Interviewer: The target is the antirepressor protein C-terminal domain-containing protein from Eubacteriales: MEMVDIKKLETAILYIQRIVNGNNPVNNMPLEDDAVLNNQNVTRCMSFVKDVLEEIKKNDGYIGRKPRIKKIDFPIQKLDSFEYKSDKTITKFVEQLNEMIDTSVHTKISYKIITDWLKENDYLKREYNTEIKTPATYPTEKGKNIGITAYKEKNNRGLEYIRIIYGEAAQKFIVKNMDQIINANILNR

The starting antibody Fv, numbered sequentially along its heavy (HC) and light (LC) chains: VH: EVQLVESGGGLVQPGGSLRLSCVASGFTFSDYAMNWVRQAPGKGLEWLSYIYDDSSVIYYADSVKGRFTISRDNAKNSMYLQMNSLRAEDTAVYYCVRDKEDKEEGTRNYYMDSWGQGTLVTVSS VL: DIVMTQSPLSLPVTPGEPASISCRSSQSVGKGDDNWLDWYLQKPGQSPQLLIYLASKRASGVPDRFSGSGSGTDFTLKISRVEAEDVGVYYCMQATPKSTFGQGTRLEIK

The two are predicted to dock like this:
């Protein structure tokens, strides 16, 4: 069984708690010392059962794994309040966007849907860099014109890479086109 | 499935030498940097050494620099730690650890994502 | 070397309750927007496993109840609802070329 009746679960916990406390589960009055329910082995068993029921209650009534609740899509209208704060990498920019929403309810924006759209629309390109011996992503002339910049940087291992920074104009351009970006991801799925 | 299997541990006297090996499978070994990390019995973790995928960059912790040498043989999917002038404080479990690149656009940061089971080195009289 | 200081060193937790572990570095660990701070869990009898990298990114297969935050010198690992399988020792590590670990935080069910 996947989900139990919550009202019955709560009543069961209440009754068992009264037994664990040494009381009659129906009227909450003390049990006689020699009552079967007041036996130390029985109360210990009931305490274990209560702990199990409490875990089921914490799991919203599901026994075992809780079904995943499908989140609502990213609420594009929240972006009307977007404010530029600083030039950012794509990951930090997306973090700022996702901080504007309740991620327990709404689906986060992935940086990949943005960079894929930028590549598809000729704002980014991927080229092999012979100096650092790796493929790297660069802004095109179109990308540079909207405020995407690239420069060499050293990473956490002292290795060189191409860092891409999105300026104010680039961030605002992405926000303005977010409905297209999200829709393109759905269609390309 | 990523697998890292350390070997070569054992009992050795102070001042002795030992060579640890790590054999990798389930991924293209030559594309990944590697690390050695150790843990003395009942103690915390200590990073020891790093080697880039083509061996062009190597780092050592100060505690082992000059005594330990990291190397790799990409044709054999193997990494090594040559340990010389061993001391009692080198007694530990030694882990082989893969260094994975974060492939996100416009960054190139690394993190230790996969650990072997470890091999025990005991340095005792 | 960059010294990493964890607190608390021992963390008894009631199952289902939240837990929080602090990690502080002797100097800033990172560059620009990147925070080079990783978190590991070593379960009893097992090798360490990566939980969080770059201060806030969950490693593959790590449950949503684990989250990391912080920047500069002050970092936090949070577990929203501790489960029995979360028992073990938690280590933070600054992930520069000469990486260093914190002392570890032992999480136990009380």
């Amino acid at each position: 069984m996947e989900m139990v009746d919550i009202k019955k679960l709560e009543t069961a916990i209440l009754y068992i708690q009264r037994i664990v406390n040494g009381n009659n589960p129906v009227n909450n009055m003390p049990l006689e010392d020699d009552a079967v329910l007041n036996n130390q082995n029985v109360t210990r068993c009931m305490s274990f059962v209560k702990d199990v029921l409490e875990e089921i209650k914490k799991n919203d009534g599901y026994i075992g794994r809780k079904p995943r609740i499908k989140k609502i899509d990213f609420p594009i209208q929240k972006l009307d309040s977007f404010e530029y704060k600083s030039d950012k990498t794509i990951t930090k920019f997306v973090e700022q966007l996702n901080e504007m929403i309740d991620t327990s309810v709404h689906t986060k924006i992935s940086y990949k849907i943005i960079t894929d759209w930028l590549k598809e629309n000729d704002y980014l390109k991927r080229e092999y860099n012979t100096e650092i011996k790796t493929p790297a992503t660069y802004p095109t002339e179109k990308g540079k014109n909207i405020g995407i910049t690239a420069y060499k940087e050293k990473n956490n291992r002292g290795l060189e890479y191409i860092r891409i920074i999105y300026g104010e104009a680039a961030q605002k351009f992405i926000v303005k086109n977010m409905d297209q970006i999200i829709n393109a991801n759905i269609l390309n799925r | 499935e990523v697998q890292l299997v350390e070997s070569g541990g054992g009992l050795v006297q102070p001042g002795g030498s030992l060579r640890l090996s790590c054999v990798a499978s389930g991924f293209t070994f030559s594309d990944y940097a590697m690390n050695w990390v150790r843990q003395a019995p009942g103690k915390g973790l200590e990073w020891l050494s790093y080697i880039y995928d083509d061996s062009s960059v190597i780092y050592y912790a100060d505690s082992v620099k000059g005594r330990f040498t990291i190397s790799r043989d990409n044709a054999k999917n193997s990494m090594y730690l040559q340990m010389n002038s061993l001391r009692a404080e080198d007694t530990a479990v030694y882990y082989c650890v893969r260094d994975k690149e974060d492939k996100e656009e416009g960054t190139r940061n690394y993190y230790m994502d996969s650990w072997g089971q470890g091999t025990l080195v005991t340095v005792s009289s | 070397d960059i010294v990493m200081t964890q607190s608390p060193l021992s963390l008894p937790v009631t199952p289902g309750e939240p837990a929080s572990i602090s990690c502080r570095s002797s100097q800033s660990v990172g560059k620009g927007d990147d925070n080079w701070l990783d978190w590991y869990l070593q379960k009893p009898g097992q090798s360490p496993q990566l939980l969080i990298y770059l201060a806030s990114k969950r490693a593959s297969g790590v449950p949503d109840r684990f989250s990391g935050s912080g920047s500069g010198t002050d970092f936090t690992l949070k577990i929203s609802r501790v489960e029995a399988e979360d028992v073990g020792v938690y280590y933070c590590m600054q992930a520069t070329p000469k990486s260093t670990f914190g002392q570890g935080t032992r999480l136990e069910i009380k």

Designer: Every structure, and every gain, loss or neutral effect, is a computational estimate rather than a measurement.

Interviewer: HC Tyr52 rests on target Leu159, while HC Asp99 and LC Asp34 form salt bridges with target Arg157 and Arg163. Does combining HC Tyr52 to Phe, HC Asp99 to Glu and LC Asp34 to Gly improve recognition?

Designer: No, predicted recognition worsens. Both HC replacements keep their contacts, and LC Asp33 takes over Arg163. However, HC Tyr110 and LC Ala95 lose contacts with target Asn156 or Arg157, suggesting this loop is sensitive to small rearrangements.

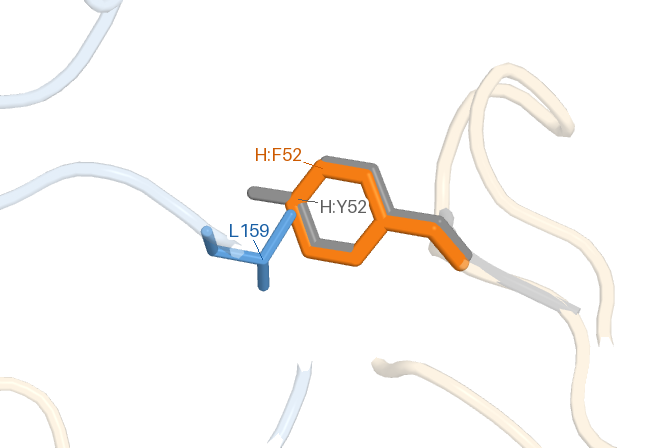
HC Tyr52 to Phe beside target Leu159, with the old side chain gray, the new one orange and target residues blue. Here and below, any dashes link polar atoms that lie close in one sampled model; some don't hold up in repeat predictions, and the text doesn't count them.

Interviewer: HC Glu104 touches target Thr91 and Tyr111, and LC Asp33 touches target Lys92. Is HC Glu104 to Asp, with LC Asp33 to His and HC Asp99 to Pro, harmful or helpful?

Designer: Very harmful, by prediction, with no reliable binding arrangement emerging. Proline cannot pair with target Arg157 and restricts the backbone, though any replacement could contribute.

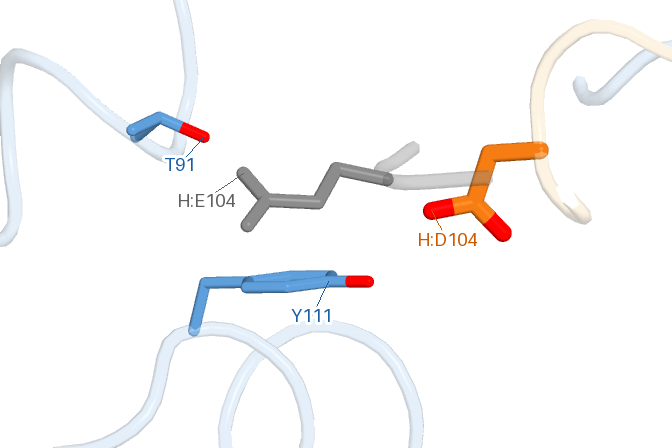
HC Glu104 to Asp, with target Thr91 and Tyr111.

Interviewer: HC Met112 grazes target Arg157, the partner of HC Asp99. Do HC Asp99 to Thr and HC Met112 to Phe improve complementarity?

Designer: No, predicted binding falls sharply, and the placement is again uncertain. Removing a negative charge while adding bulk may leave Arg157 poorly accommodated.

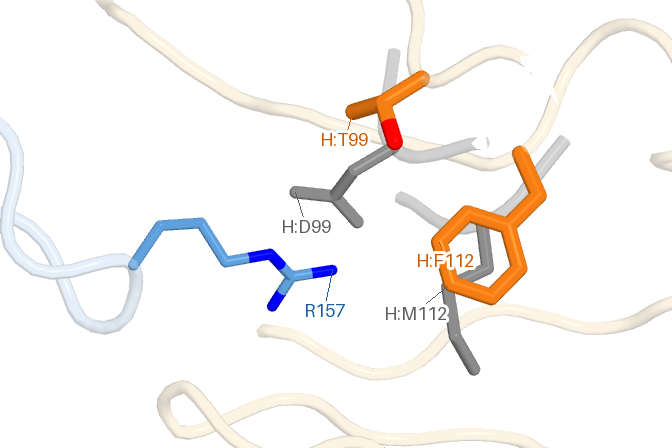
HC Asp99 to Thr and HC Met112 to Phe, with target Arg157.

Interviewer: HC Thr107 brushes target Tyr161, and LC Asp34 pairs with target Arg163. Should HC Thr107 to Arg with LC Asp34 to Glu be avoided?

Designer: Not necessarily; the prediction is about neutral. Glutamate preserves the salt bridge and the new arginine only skims the target, which may explain it. The starting design remains the reference.

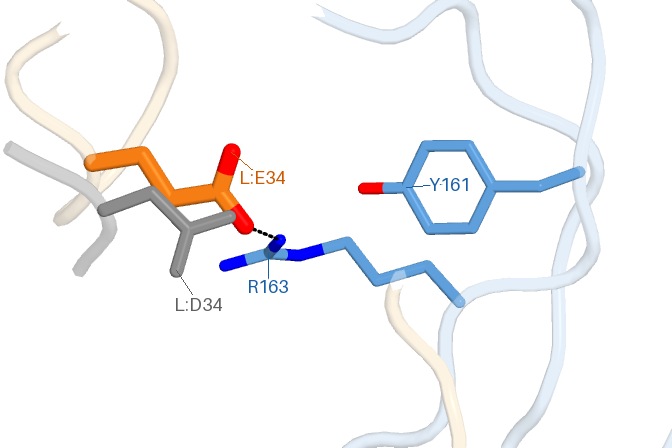
LC Asp34 to Glu, with target Tyr161 and Arg163.

Interviewer: HC Gly106 lightly touches target Tyr161 through Ile164, and LC Gly32 grazes target Arg163. How do HC Gly106 to Glu and LC Gly32 to Tyr affect the bound state?

Designer: The modelled bound state is stabilised, and this mutant becomes the reference. The tyrosine hydrogen-bonds to target Glu153 and lies against it and Arg163. The glutamate makes little contact, so the ring is the likelier contributor, although neither is tested alone.

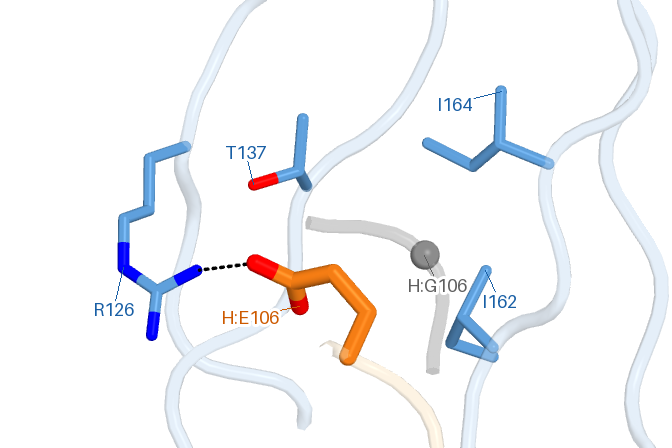
HC Gly106 to Glu, with target Arg126, Thr137, Ile162 and Ile164.

Interviewer: LC Lys31 pairs with target Glu153, while LC Pro97 and HC Asp99 contact target Arg157. Say we engineered in LC Lys31 to Thr, LC Pro97 to Ile and HC Asp99 to Phe. Gain, loss or no real change?

Designer: A predicted loss. Isoleucine adds a backbone hydrogen bond to target Asn156, but packing contacts replace both salt bridges, probably a poor trade against charged partners.

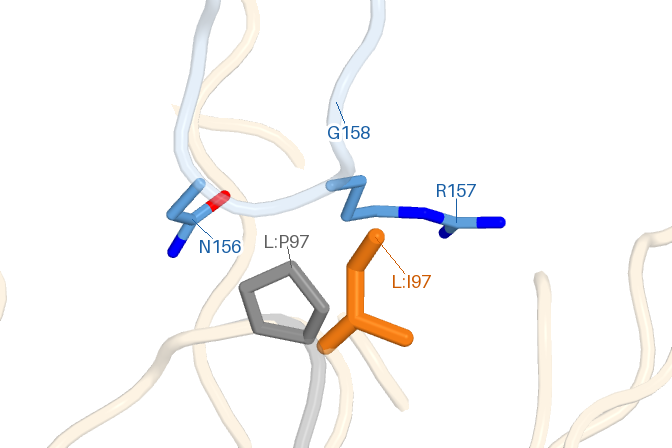
LC Pro97 to Ile, with target Asn156, Arg157 and Gly158.

Interviewer: HC Val57 just reaches target Leu159, and LC Ser99 just reaches target Arg157. Do HC Val57 to Tyr and LC Ser99 to Asp improve recognition?

Designer: No, computed recognition worsens. Tyrosine packs against Leu159 and aspartate pairs with Arg157, but HC Tyr59 and LC Ala95 lose their hydrogen bonds to Arg157. The new contacts may disrupt a better arrangement.

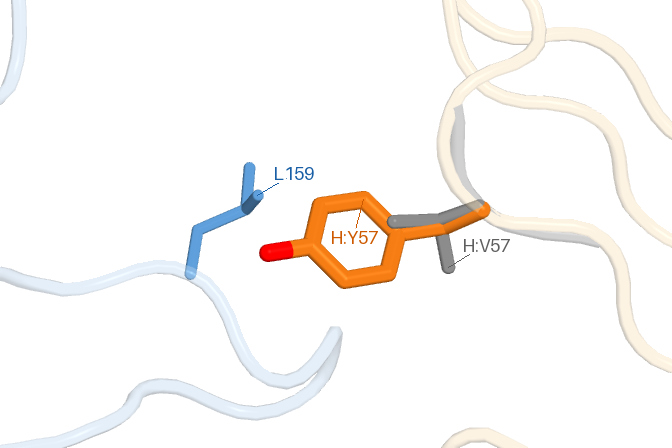
HC Val57 to Tyr, with target Leu159.

Interviewer: HC Asp99, Asn109 and Tyr110 together contact target Asn156, Arg157 and Leu159. Are HC Asp99 to Glu, Asn109 to Asp and Tyr110 to Arg harmful or helpful?

Designer: Harmful, in the model. All three keep their contacts, so the cause is unclear, although a positive charge beside target Arg157 could be unfavorable.

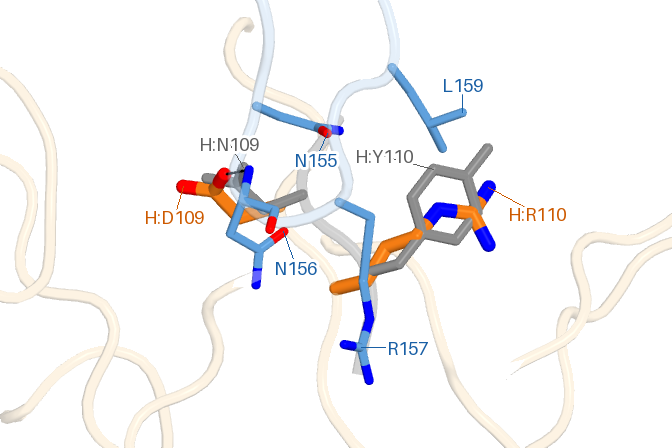
HC Tyr110 to Arg and Asn109 to Asp, with target Asn155, Asn156, Arg157 and Leu159.

Interviewer: HC Thr107 and Arg108 both touch target Asn155 and Tyr161, with Arg108 also bonding to target Glu160's backbone. HC Tyr111 grazes target Arg157. Do HC Thr107 to Gly, Arg108 to Tyr and Tyr111 to Ile improve complementarity?

Designer: Yes, predicted binding improves, giving a new reference. Glycine keeps the backbone bond to Asn155, tyrosine lies against Tyr161, and isoleucine stays peripheral. HC Lys103 and Glu104 gain backbone bonds to target Tyr111 and Thr91, respectively. Glycine's flexibility and the paired rings may help this HC loop settle.

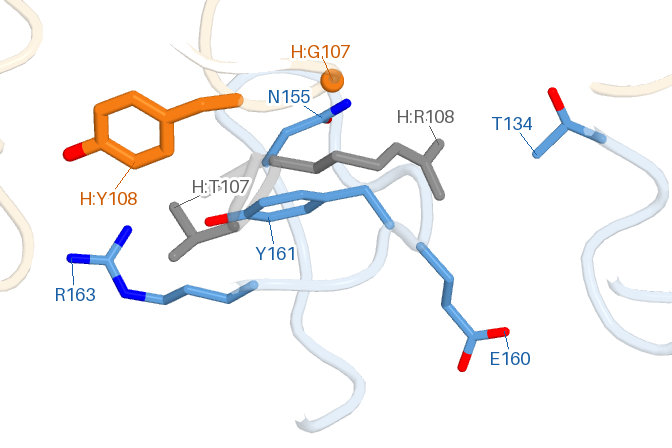
HC Arg108 to Tyr and Thr107 to Gly, with target Asn155, Glu160, Tyr161 and Arg163.

Interviewer: HC Tyr52 contacts target Leu159, and HC Gly107 bonds to target Asn155. Should HC Tyr52 to Ile with HC Gly107 to Tyr be avoided?

Designer: Yes, predicted binding drops steeply, leaving no dependable placement. The loop may now have little room at 107, or isoleucine may substitute poorly for the flat ring at 52.

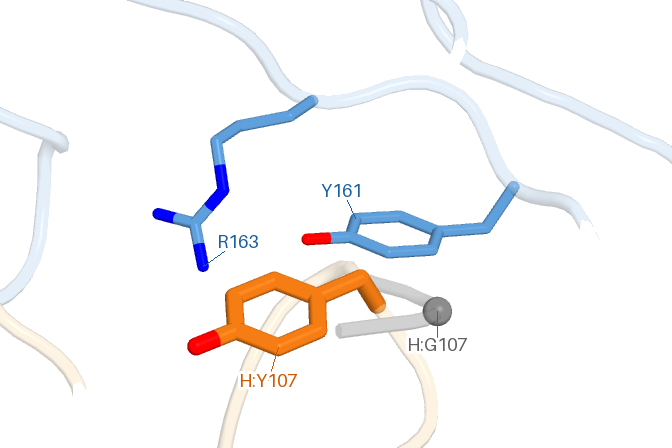
HC Gly107 to Tyr, with target Tyr161 and Arg163.

Interviewer: HC Tyr59 bonds to target Arg157's backbone, HC Glu106 now engages target Arg126 and Thr137, and HC Gly107 holds target Asn155. What do HC Tyr59 to Trp, Glu106 to Thr and Gly107 to Glu do to the bound state?

Designer: It is strongly destabilised in the prediction. Tryptophan keeps the hydrogen bond, but the binder shifts, with HC Thr106 meeting target Thr91 and Tyr111, and HC Glu107 meeting target Thr89. Losing the Arg126 salt bridge and the glycine plausibly unseats the loop.

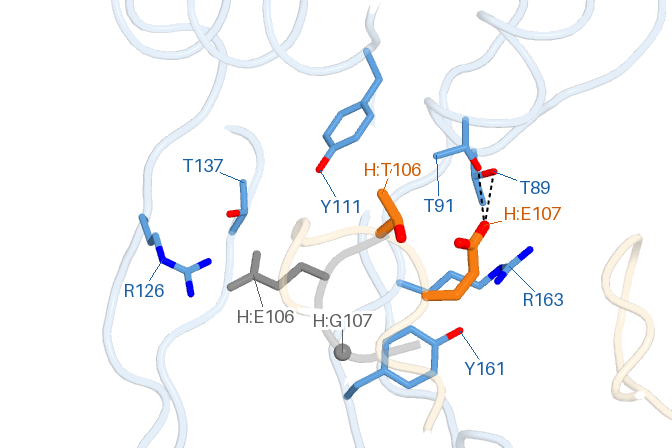
HC Glu106 to Thr and Gly107 to Glu, with target Thr89, Thr91, Tyr111, Arg126 and Thr137.

Interviewer: HC Tyr110 lies along target Asn155 to Arg157, and LC Tyr32 against target Glu153 and Arg163. With HC Tyr110 to Val and LC Tyr32 to Thr, is it gain, loss or no real change?

Designer: A large predicted loss. Threonine still hydrogen-bonds to Glu153 but loses the ring's packing, valine no longer covers Asn155, and the binder moves. The small side chains probably offer too little surface.

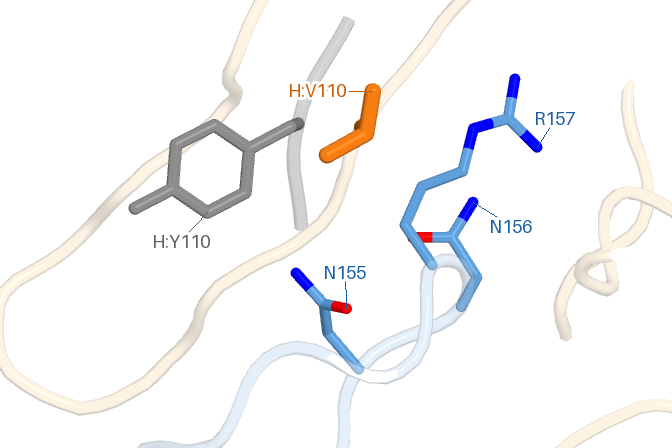
HC Tyr110 to Val, with target Asn155, Asn156 and Arg157.

Interviewer: HC Tyr59 bonds to target Arg157, and HC Tyr108 rests on target Tyr161. Do HC Tyr59 to Phe and Tyr108 to His improve recognition?

Designer: No, modelled recognition is much worse. Histidine still meets Tyr161, but phenylalanine lacks the hydroxyl needed to bond to Arg157's backbone. That may matter, as may the contacts lost by HC Glu104 and Glu105.

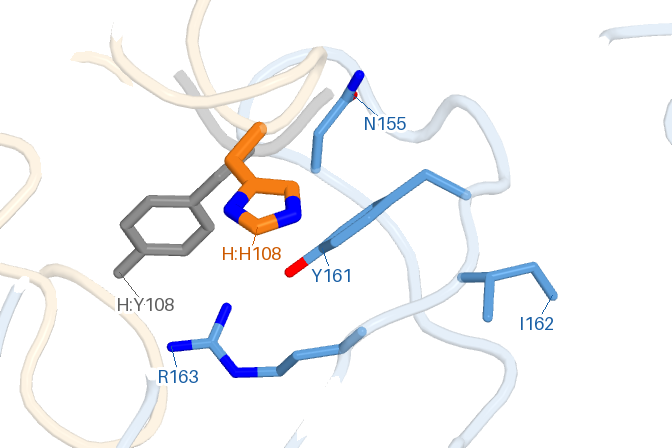
HC Tyr108 to His, with target Asn155, Tyr161, Ile162 and Arg163.

Interviewer: HC Glu106 holds target Arg126 and Thr137, while HC Tyr110 and LC Ala95 make backbone bonds to target Asn156 and Arg157. Are HC Glu106 to Leu, HC Tyr110 to Leu and LC Ala95 to Gln harmful or helpful?

Designer: Harmful, as computed. HC Leu106 finds no lasting partner, and the other two still touch Arg157 but lose their bonds to it. Greasy contact seems a poor substitute for these polar interactions.

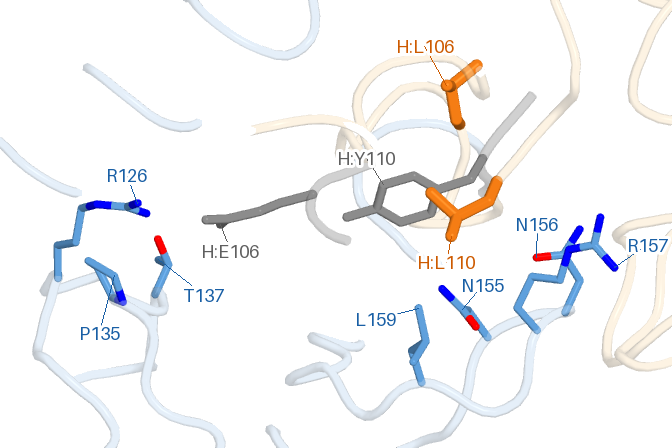
HC Tyr110 to Leu and Glu106 to Leu, with target Arg126, Thr137, Asn156 and Arg157.

Interviewer: HC Tyr52, Tyr59 and Tyr110 contact the target between Asn155 and Leu159. Do HC Tyr52 to Met, Tyr59 to Phe and Tyr110 to Ile improve complementarity?

Designer: No, expected binding is far weaker. Methionine still meets Leu159, but phenylalanine loses the hydrogen bond, isoleucine has no steady contact, and the binder shifts. The tyrosines probably position this target loop together.

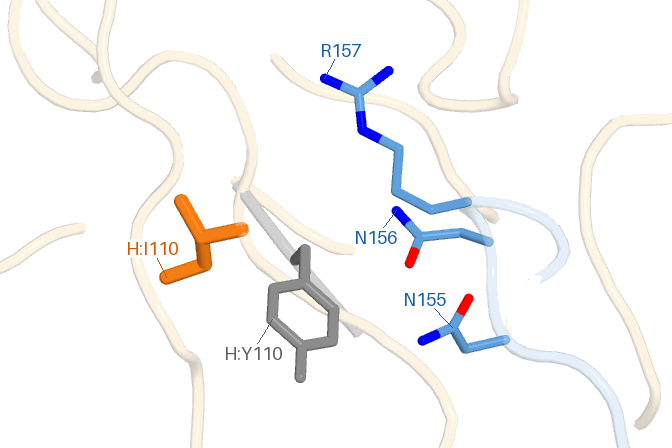
HC Tyr110 to Ile, with target Asn155, Asn156 and Arg157.

Interviewer: Which design comes out best overall?

Designer: The one carrying HC Gly106 to Glu, Thr107 to Gly, Arg108 to Tyr and Tyr111 to Ile, plus LC Gly32 to Tyr. It is predicted to bind far better than the start, with moderate confidence in its interface.

Its sequence is: VH: EVQLVESGGGLVQPGGSLRLSCVASGFTFSDYAMNWVRQAPGKGLEWLSYIYDDSSVIYYADSVKGRFTISRDNAKNSMYLQMNSLRAEDTAVYYCVRDKEDKEEEGYNYIMDSWGQGTLVTVSS VL: DIVMTQSPLSLPVTPGEPASISCRSSQSVGKYDDNWLDWYLQKPGQSPQLLIYLASKRASGVPDRFSGSGSGTDFTLKISRVEAEDVGVYYCMQATPKSTFGQGTRLEIK

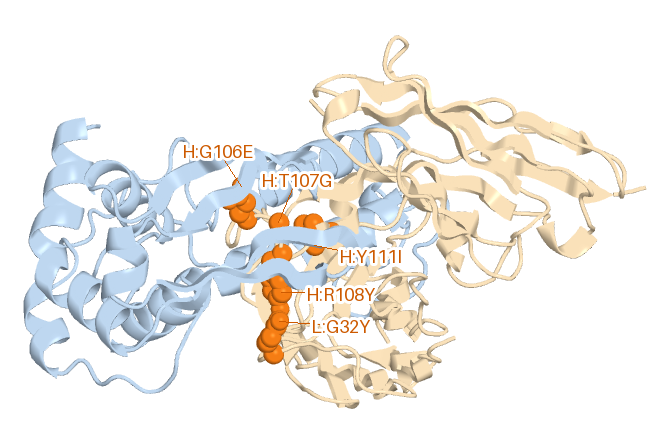
The final complex, with the target pale blue, the binder pale orange and side chains differing from the start as orange spheres.

Interviewer: What does this target want from a binder?

Designer: The predictions favor a close fit around target Asn155 to Leu159: aspartate at HC 99 for Arg157, tyrosines at HC 50, 52, 59 and 110, and LC Trp36, Ala95 and Pro97 alongside. They favor glutamate at HC 106 for target Arg126, glycine at HC 107, tyrosine at HC 108 against target Tyr161, and LC Lys31 and Tyr32 at target Glu153.

They disfavor removing those charges or tyrosines, enlarging HC Gly107 in the final loop, and adding contacts at the expense of hydrogen bonds to Arg157. Since the replacements come in groups, each position's individual role remains an inference.